# Substitutions in an antibody Fv against bacterial acylphosphatase

The target was a bacterial acylphosphatase, a small enzyme that hydrolyses acyl phosphates. The modelled site covered one helix, the loop and strand that follow it, and part of a neighbouring helix.

Target sequence: MADRVRARIVVSGRVQGVAFRQSAADEGRRLGVKGWVRNLPDGRVEAEVEGERAAVGALVRWCHAGPPAARVDGVEVEWVDPAGDLGAFEIRF

Starting heavy-chain and light-chain variable domains: VH: EVQLVQSGAEVKKPGESLKISCKGSGYNFANHFYGWVRQMPGKGLEWMGDIYPNLSVTYYSEKFKVQVTISADKSISTAYLQWSSLKASDTAMYYCARIRGGLGYAYAYWGQGTLVTVSS VL: DIVMTQTPLSLSVTPGQPASISCRSSQSVVNEYGRTYLHWYLQKPGQSPQLLIYEASKRYEGVPDRFSGSGSGTDFTLKISRVEAEDVGVYYCMQSLITVVTFGQGTKVEIK

Predicted complex (target, then binder):
Amino acid sequence: MADRVRARIVVSGRVQGVAFRQSAADEGRRLGVKGWVRNLPDGRVEAEVEGERAAVGALVRWCHAGPPAARVDGVEVEWVDPAGDLGAFEIRF
Amino acid sequence: EVQLVQSGAEVKKPGESLKISCKGSGYNFANHFYGWVRQMPGKGLEWMGDIYPNLSVTYYSEKFKVQVTISADKSISTAYLQWSSLKASDTAMYYCARIRGGLGYAYAYWGQGTLVTVSS
Amino acid sequence: DIVMTQTPLSLSVTPGQPASISCRSSQSVVNEYGRTYLHWYLQKPGQSPQLLIYEASKRYEGVPDRFSGSGSGTDFTLKISRVEAEDVGVYYCMQSLITVVTFGQGTKVEIK
């Protein structure tokens, strides 16, 4: 398997209005993961990320906990092919 | 209901291979982290590693990373711990455990344990 | 690795009396957003470990209120306000701040 992976992540629960996006972006940058994170209209948080397999796994691990005010009910992850077209981790609106 | 059911006790000789299992039920198996914890007779808990099956990403304790292989088969909702060549010092109880989201990455669900005895 | 050190390693407690177990980590187990990755487990004789306290101070479902946790940074305490016979076993602290998880050595609690 390639050592780089790309994932689409959807986080459910009480995850908006709790600094989830900023915390996820900070964590992604620390891990060297590229991508973005945004709030969805239905109350979930969505991210698309690409990086080293271990680093992306660590970011997904972090999403199961989130920032202190978050209550994560679920983390859904879809593995997709790397494309190399994501920039430094950012919040999208 | 979340359940982790481990394979049965094993009695083996040094040099033999072994693969023990942990089957998850009551939820979407692949989307969670599964840890393996060793407990030698009369000793404490030692984290060996965990796996995220969705990405096949594994994390190992440095102590165990050359001694065992952690793997998973998503199609049958099963995580594995595997030795290529057992030693007498591998005699221990082995637990699998799963993280519950929202609990600060705490292992909230535990299997019943698999006793592995390695003796000549 | 983050080393977790428990004291004492063994306790004999008269039924109905309080018990206190200390856990110290070699570095902070609190992340930059204030979330604490310190948890307490009980392993009763012959059983799998069970989660008691998560994030230093929060009781897991079904855990009696005689169990409480406190602490921050590197120093944490588990207290049992009135020890009962069913509380016998080995107590472990665990950190999960980093990807390599570590347990304390365990504290064996017995009734005398």

Residues were numbered sequentially along each chain, without an antibody numbering scheme. All structures and binding effects described here were predicted by computer, and none was measured. Each variant was made from the best design so far, called the incumbent, and compared with it.

1. Heavy-chain N54S lowered computed binding. In CDR-H2, the asparagine had hydrogen-bonded to the backbone of target V77, on the strand. The serine variant could not be placed reliably on the target, so its contacts offered no explanation, and the starting design remained the incumbent.

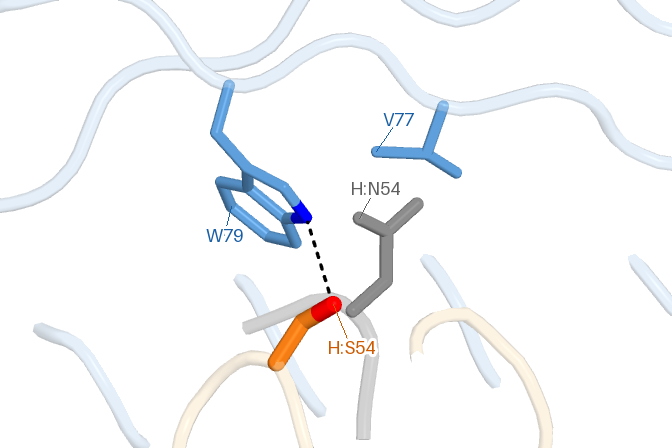
Heavy-chain N54S beside target V77 and W79, with the old side chain gray, the new one orange and target residues blue. Throughout, dashed lines are the polar contacts of just the one model drawn; some don't hold up in repeat predictions, and the text doesn't count them.

2. With light-chain Y37F, the modelled interaction got weaker. This CDR-L1 tyrosine had rested against target A65, at the end of the helix. Phenylalanine lacks only the hydroxyl, which suggested that this group mattered, but there was no dependable model of the variant complex to show how.

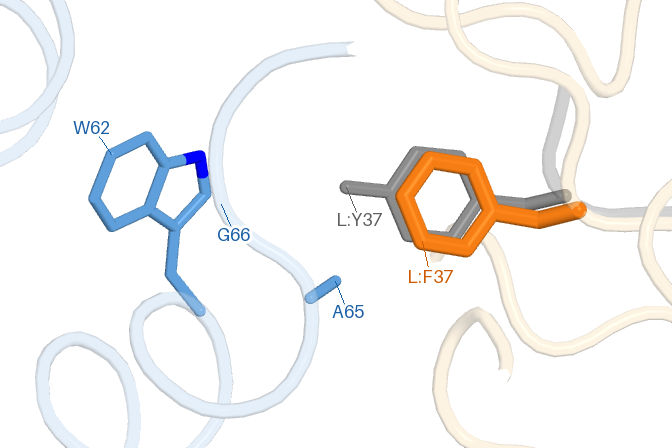
Light-chain Y37F with target W62, A65 and G66.

3. Heavy-chain Y52L sent computed binding sharply down. The CDR-H2 tyrosine had lain across target V60 and V77, bridging helix and strand. Leucine is also hydrophobic but may have lacked the reach and flat face to cover both valines. How the variant would sit on the target was unresolved.

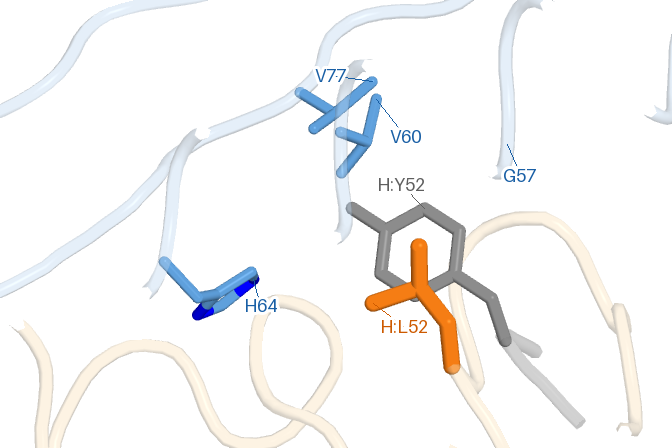
Heavy-chain Y52L with target G57, V60, H64 and V77.

4. Light-chain R35Y made the modelled interaction much weaker. From CDR-L1, arginine had hydrogen-bonded to the backbone of target A65 and P67 while lying against those residues and P68. No trustworthy complex emerged for the variant, but a tyrosine hydroxyl probably could not replace a guanidinium group, which can donate to several carbonyls at once.

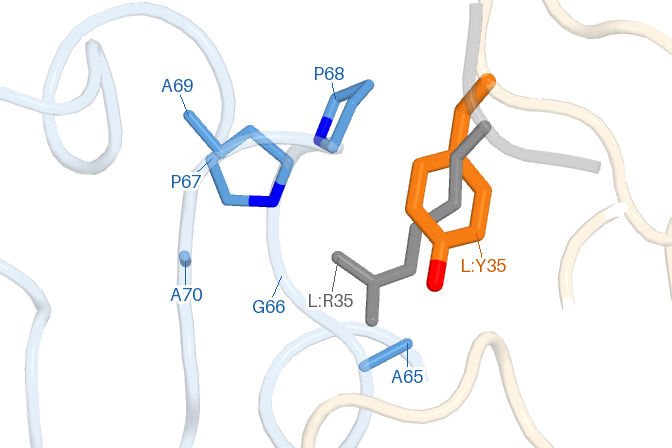
Light-chain R35Y beside target residues A65 to A70.

5. After light-chain S96K, computed binding fell steeply. The small CDR-L3 serine had only grazed target R61. Lysine plausibly brought both crowding and charge repulsion to that arginine, although the variant's placement was too uncertain to confirm either.

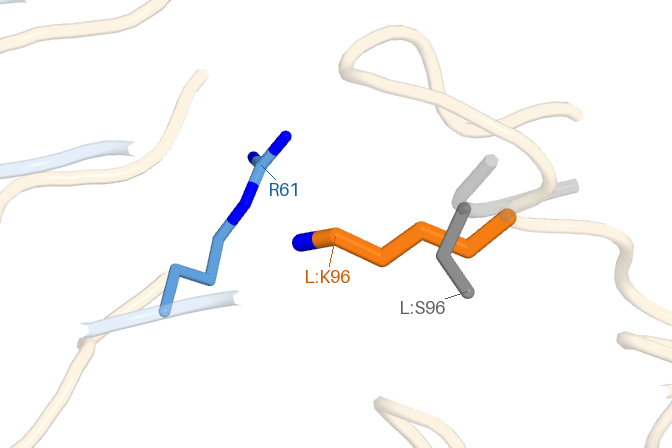
Light-chain S96K beside target R61.

6. Heavy-chain Y105R greatly weakened the modelled interaction. The CDR-H3 tyrosine had leaned on target R61 and hydrogen-bonded to it. The variant gave no reliable bound arrangement, but setting one positive side chain against another was a likely cause.

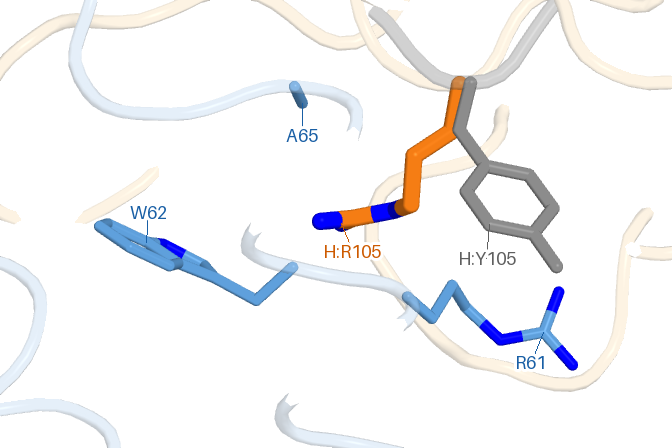
Heavy-chain Y105R with target R61, W62 and A65.

7. Heavy-chain Y105N raised computed binding, and this variant became the incumbent. Asparagine gave up the ring's contact with target R61 and hydrogen-bonded to that residue's backbone. Heavy-chain D50 gained a salt bridge to R61, the backbone of light-chain I98 lost its bond to R61, and heavy-chain N54 settled against target V77. The smaller, neutral side chain may have freed the arginine to pair with the aspartate.

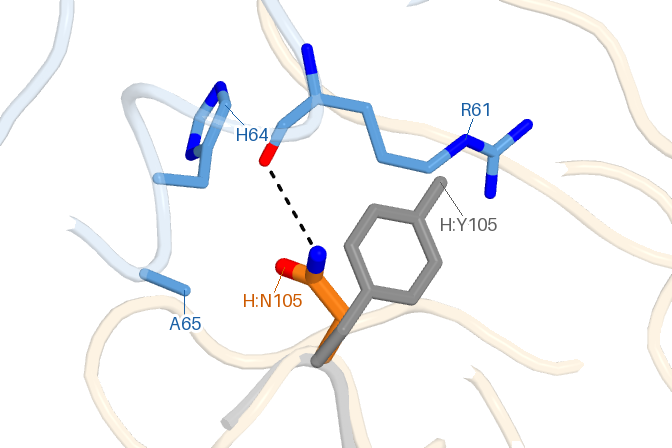
Heavy-chain Y105N with target R61, H64 and A65.

8. Light-chain E32N left computed binding about level and was not kept. The CDR-L1 glutamate had sat near the like charge of target E27, whereas asparagine made no persistent target contact. Elsewhere, the backbone of heavy-chain N54 gained a hydrogen bond to target W79. Removing an apparent repulsion thus brought no net benefit, perhaps because it had been mild.

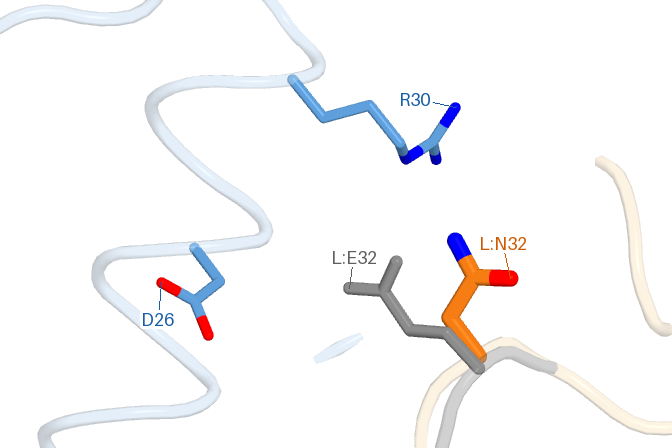
Light-chain E32N with target D26 and R30.

9. With light-chain I98N, the modelled interaction got stronger, and the substitution joined heavy-chain Y105N in the incumbent. The CDR-L3 isoleucine had no lasting target contact by this stage, and asparagine only brushed target R30 and R61. These contacts explained little, though a polar amide may have suited the charged surroundings better than a hydrocarbon.

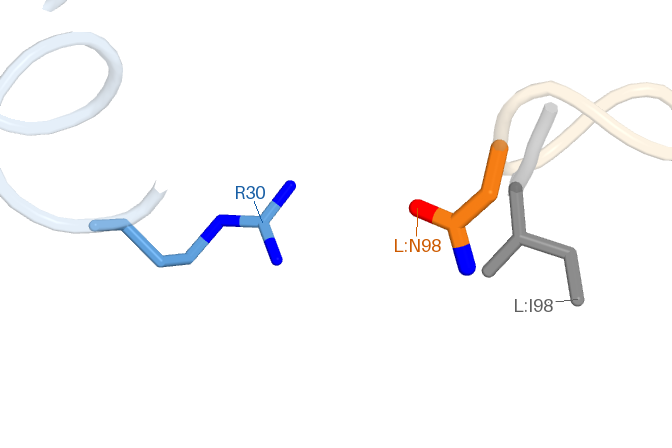
Light-chain I98N beside target R30.

10. Light-chain R35F brought computed binding down. Phenylalanine lay against target A65, P67 and P68 but could not make the arginine's hydrogen bonds to the backbone of A65, G66 and P67. Light-chain T99 also lost contact with target R61. As with tyrosine, the likely lesson was that an aromatic ring could not make up for arginine's bonds to this loop.

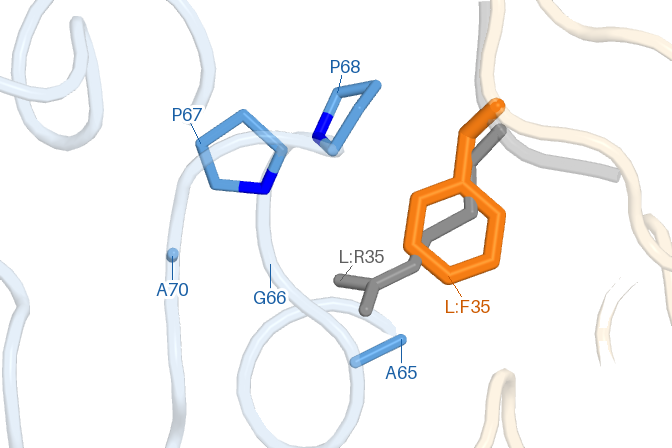
Light-chain R35F with target A65, G66, P67, P68 and A70.

11. Heavy-chain F33W left the modelled interaction far weaker. The CDR-H1 phenylalanine had nestled against target V60, R61 and H64, on the face of the helix. The larger indole may have been hard to accommodate there, but the prediction did not settle on a credible complex.

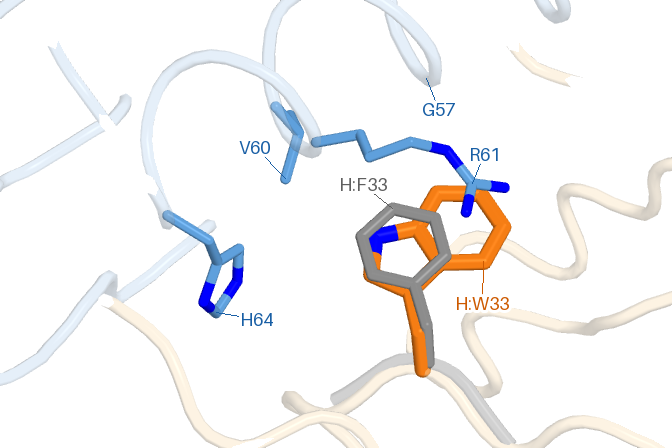
Heavy-chain F33W laid onto the incumbent's pose, with target G57, V60, R61 and H64.

12. Heavy-chain G101P sent computed binding sharply up and was carried forward. The CDR-H3 glycine had only skimmed target H64 and V72, while proline pressed against H64 and G74. Light-chain R35 added a hydrogen bond to the backbone of target A70, and heavy-chain N54 no longer rested against target V77. Proline probably filled space between helix and strand, and its constrained backbone may also have steadied CDR-H3.

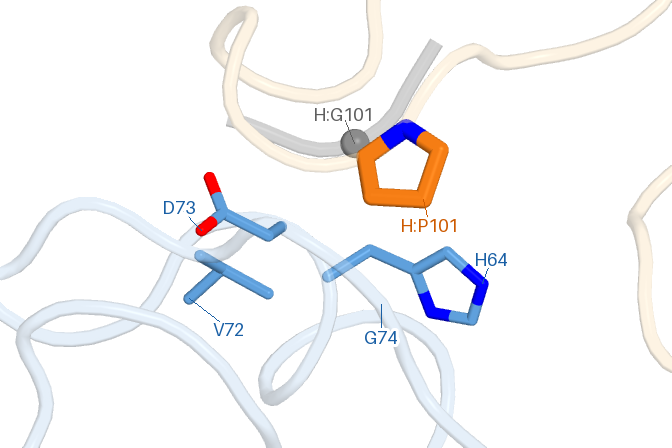
Heavy-chain G101P with target H64, V72, D73 and G74.

13. Heavy-chain F33W, now made in the proline-containing incumbent, weakened the modelled interaction. Tryptophan kept the contacts with target R61 and H64 but exchanged V60 for G57, and light-chain T99 lost its contact with R61. Heavy-chain N31 gained a bond to the backbone of target V77, and heavy-chain V57 met target G57, without offsetting the loss. In both backgrounds, phenylalanine appeared to fit the helix better.

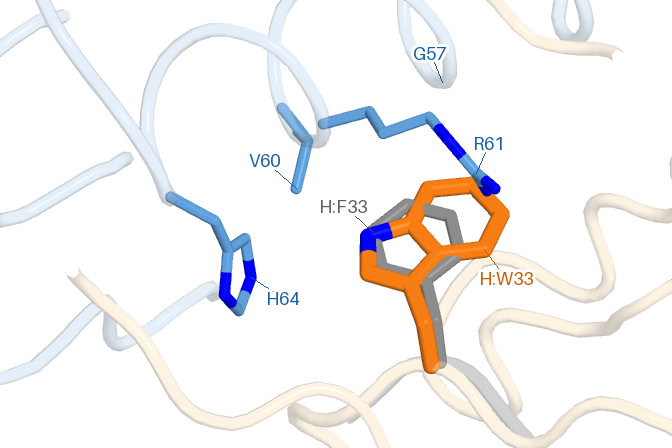
Heavy-chain F33W with target G57, V60, R61 and H64.

14. After light-chain Y33N, computed binding was essentially unchanged, and the incumbent stood. The CDR-L1 tyrosine had covered target S23, D26, E27 and W62, hydrogen-bonding to E27. Asparagine instead bonded to W62 and lay against target P67 and P68. Light-chain E32 lost both its unfavourable closeness to target E27 and its salt bridge with target R30, so gains and losses may have cancelled.

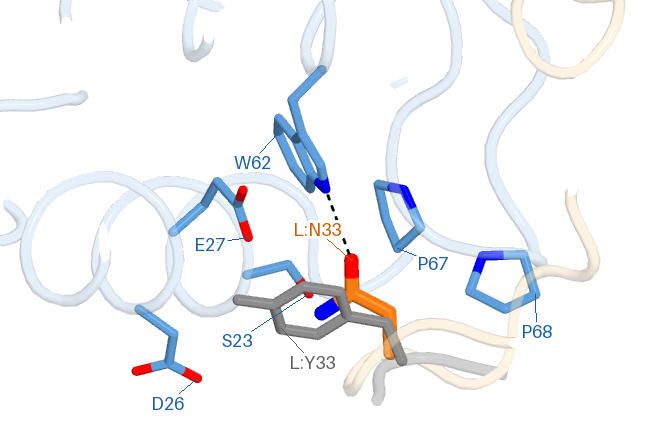
Light-chain Y33N with target S23, D26, E27, W62, P67 and P68.

15. Heavy-chain D50Y caused a large drop in computed binding. The CDR-H2 aspartate's salt bridge with target R61 gave way to glancing contacts with target G57, A58 and R61. Heavy-chain Y59 also lost its hold on target A54 and G57, possibly displaced by the new ring. Fresh contacts from heavy-chain V57 and N105 and light-chain Y33 did not compensate, which pointed to the value of a compact, acidic partner for R61.

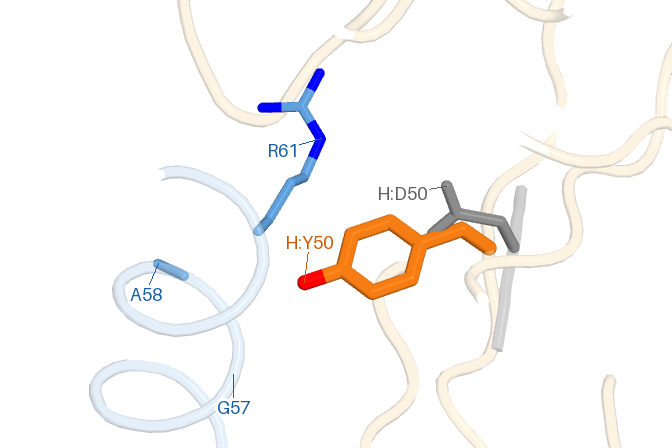
Heavy-chain D50Y with target G57, A58 and R61.

16. Heavy-chain N54S, repeated in the current incumbent, left the modelled interaction about as strong and was not adopted. Serine preserved the hydrogen bond to the backbone of target V77, while heavy-chain Y52 and P101 gained contacts with target H64 and D73, respectively. The same substitution had hurt the starting design, so its effect seemed to depend on the surrounding interface.

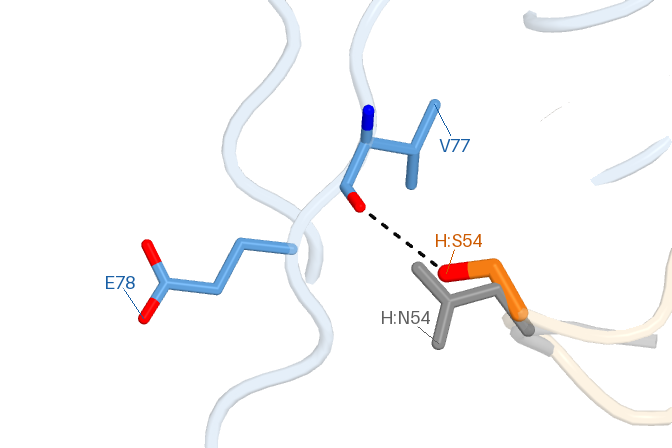
Heavy-chain N54S with target V77 and E78.

17. With heavy-chain N54A, computed binding held steady, and the incumbent was retained. Alanine lost the bond to the target V77 backbone and made only faint contact with V77 and W79. Heavy-chain N31 switched its hydrogen bond from target E76 to that backbone, and heavy-chain Y52 and P101 again reached target H64 and D73. These adjustments may have covered the loss.

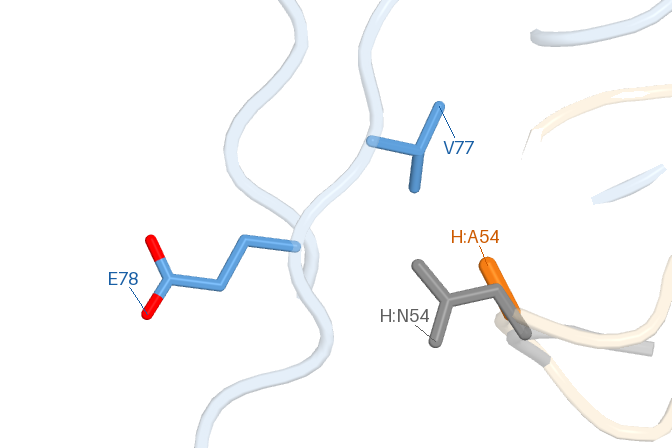
Heavy-chain N54A with target V77 and E78.

The best design was variant 12, which carried heavy-chain G101P/Y105N and light-chain I98N. Its computed binding was far stronger than that of the start, and its interface was predicted with confidence.

Final sequences: VH: EVQLVQSGAEVKKPGESLKISCKGSGYNFANHFYGWVRQMPGKGLEWMGDIYPNLSVTYYSEKFKVQVTISADKSISTAYLQWSSLKASDTAMYYCARIRPGLGNAYAYWGQGTLVTVSS VL: DIVMTQTPLSLSVTPGQPASISCRSSQSVVNEYGRTYLHWYLQKPGQSPQLLIYEASKRYEGVPDRFSGSGSGTDFTLKISRVEAEDVGVYYCMQSLNTVVTFGQGTKVEIK

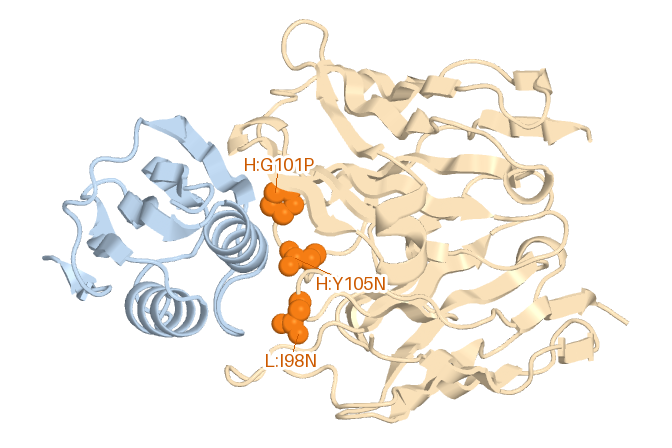
The whole final complex, with the target pale blue, the antibody pale orange and side chains that differ from the start as orange spheres.

The predictions favoured a binder organised around target R61 and its helix. That meant an aspartate at heavy-chain 50 for the salt bridge, with modest, neutral polar side chains nearby: asparagine at heavy-chain 105 and light-chain 98, and serine at light-chain 96. Around target V60 and H64, they favoured the aromatic rings of heavy-chain F33 and Y52 and a proline at heavy-chain 101. The target backbone from A65 to A70 was best served by the hydrogen-bond donors of light-chain R35, with tyrosine preferred to phenylalanine at light-chain 37.

The changes to avoid, by the same predictions, were added positive charge beside target R61, extra bulk at heavy-chain 33 or 50, leucine at heavy-chain 52 and an aromatic ring at light-chain 35. Light-chain 32 and 33 each tolerated asparagine, and heavy-chain 54 accepted serine or alanine once the three retained substitutions were in place.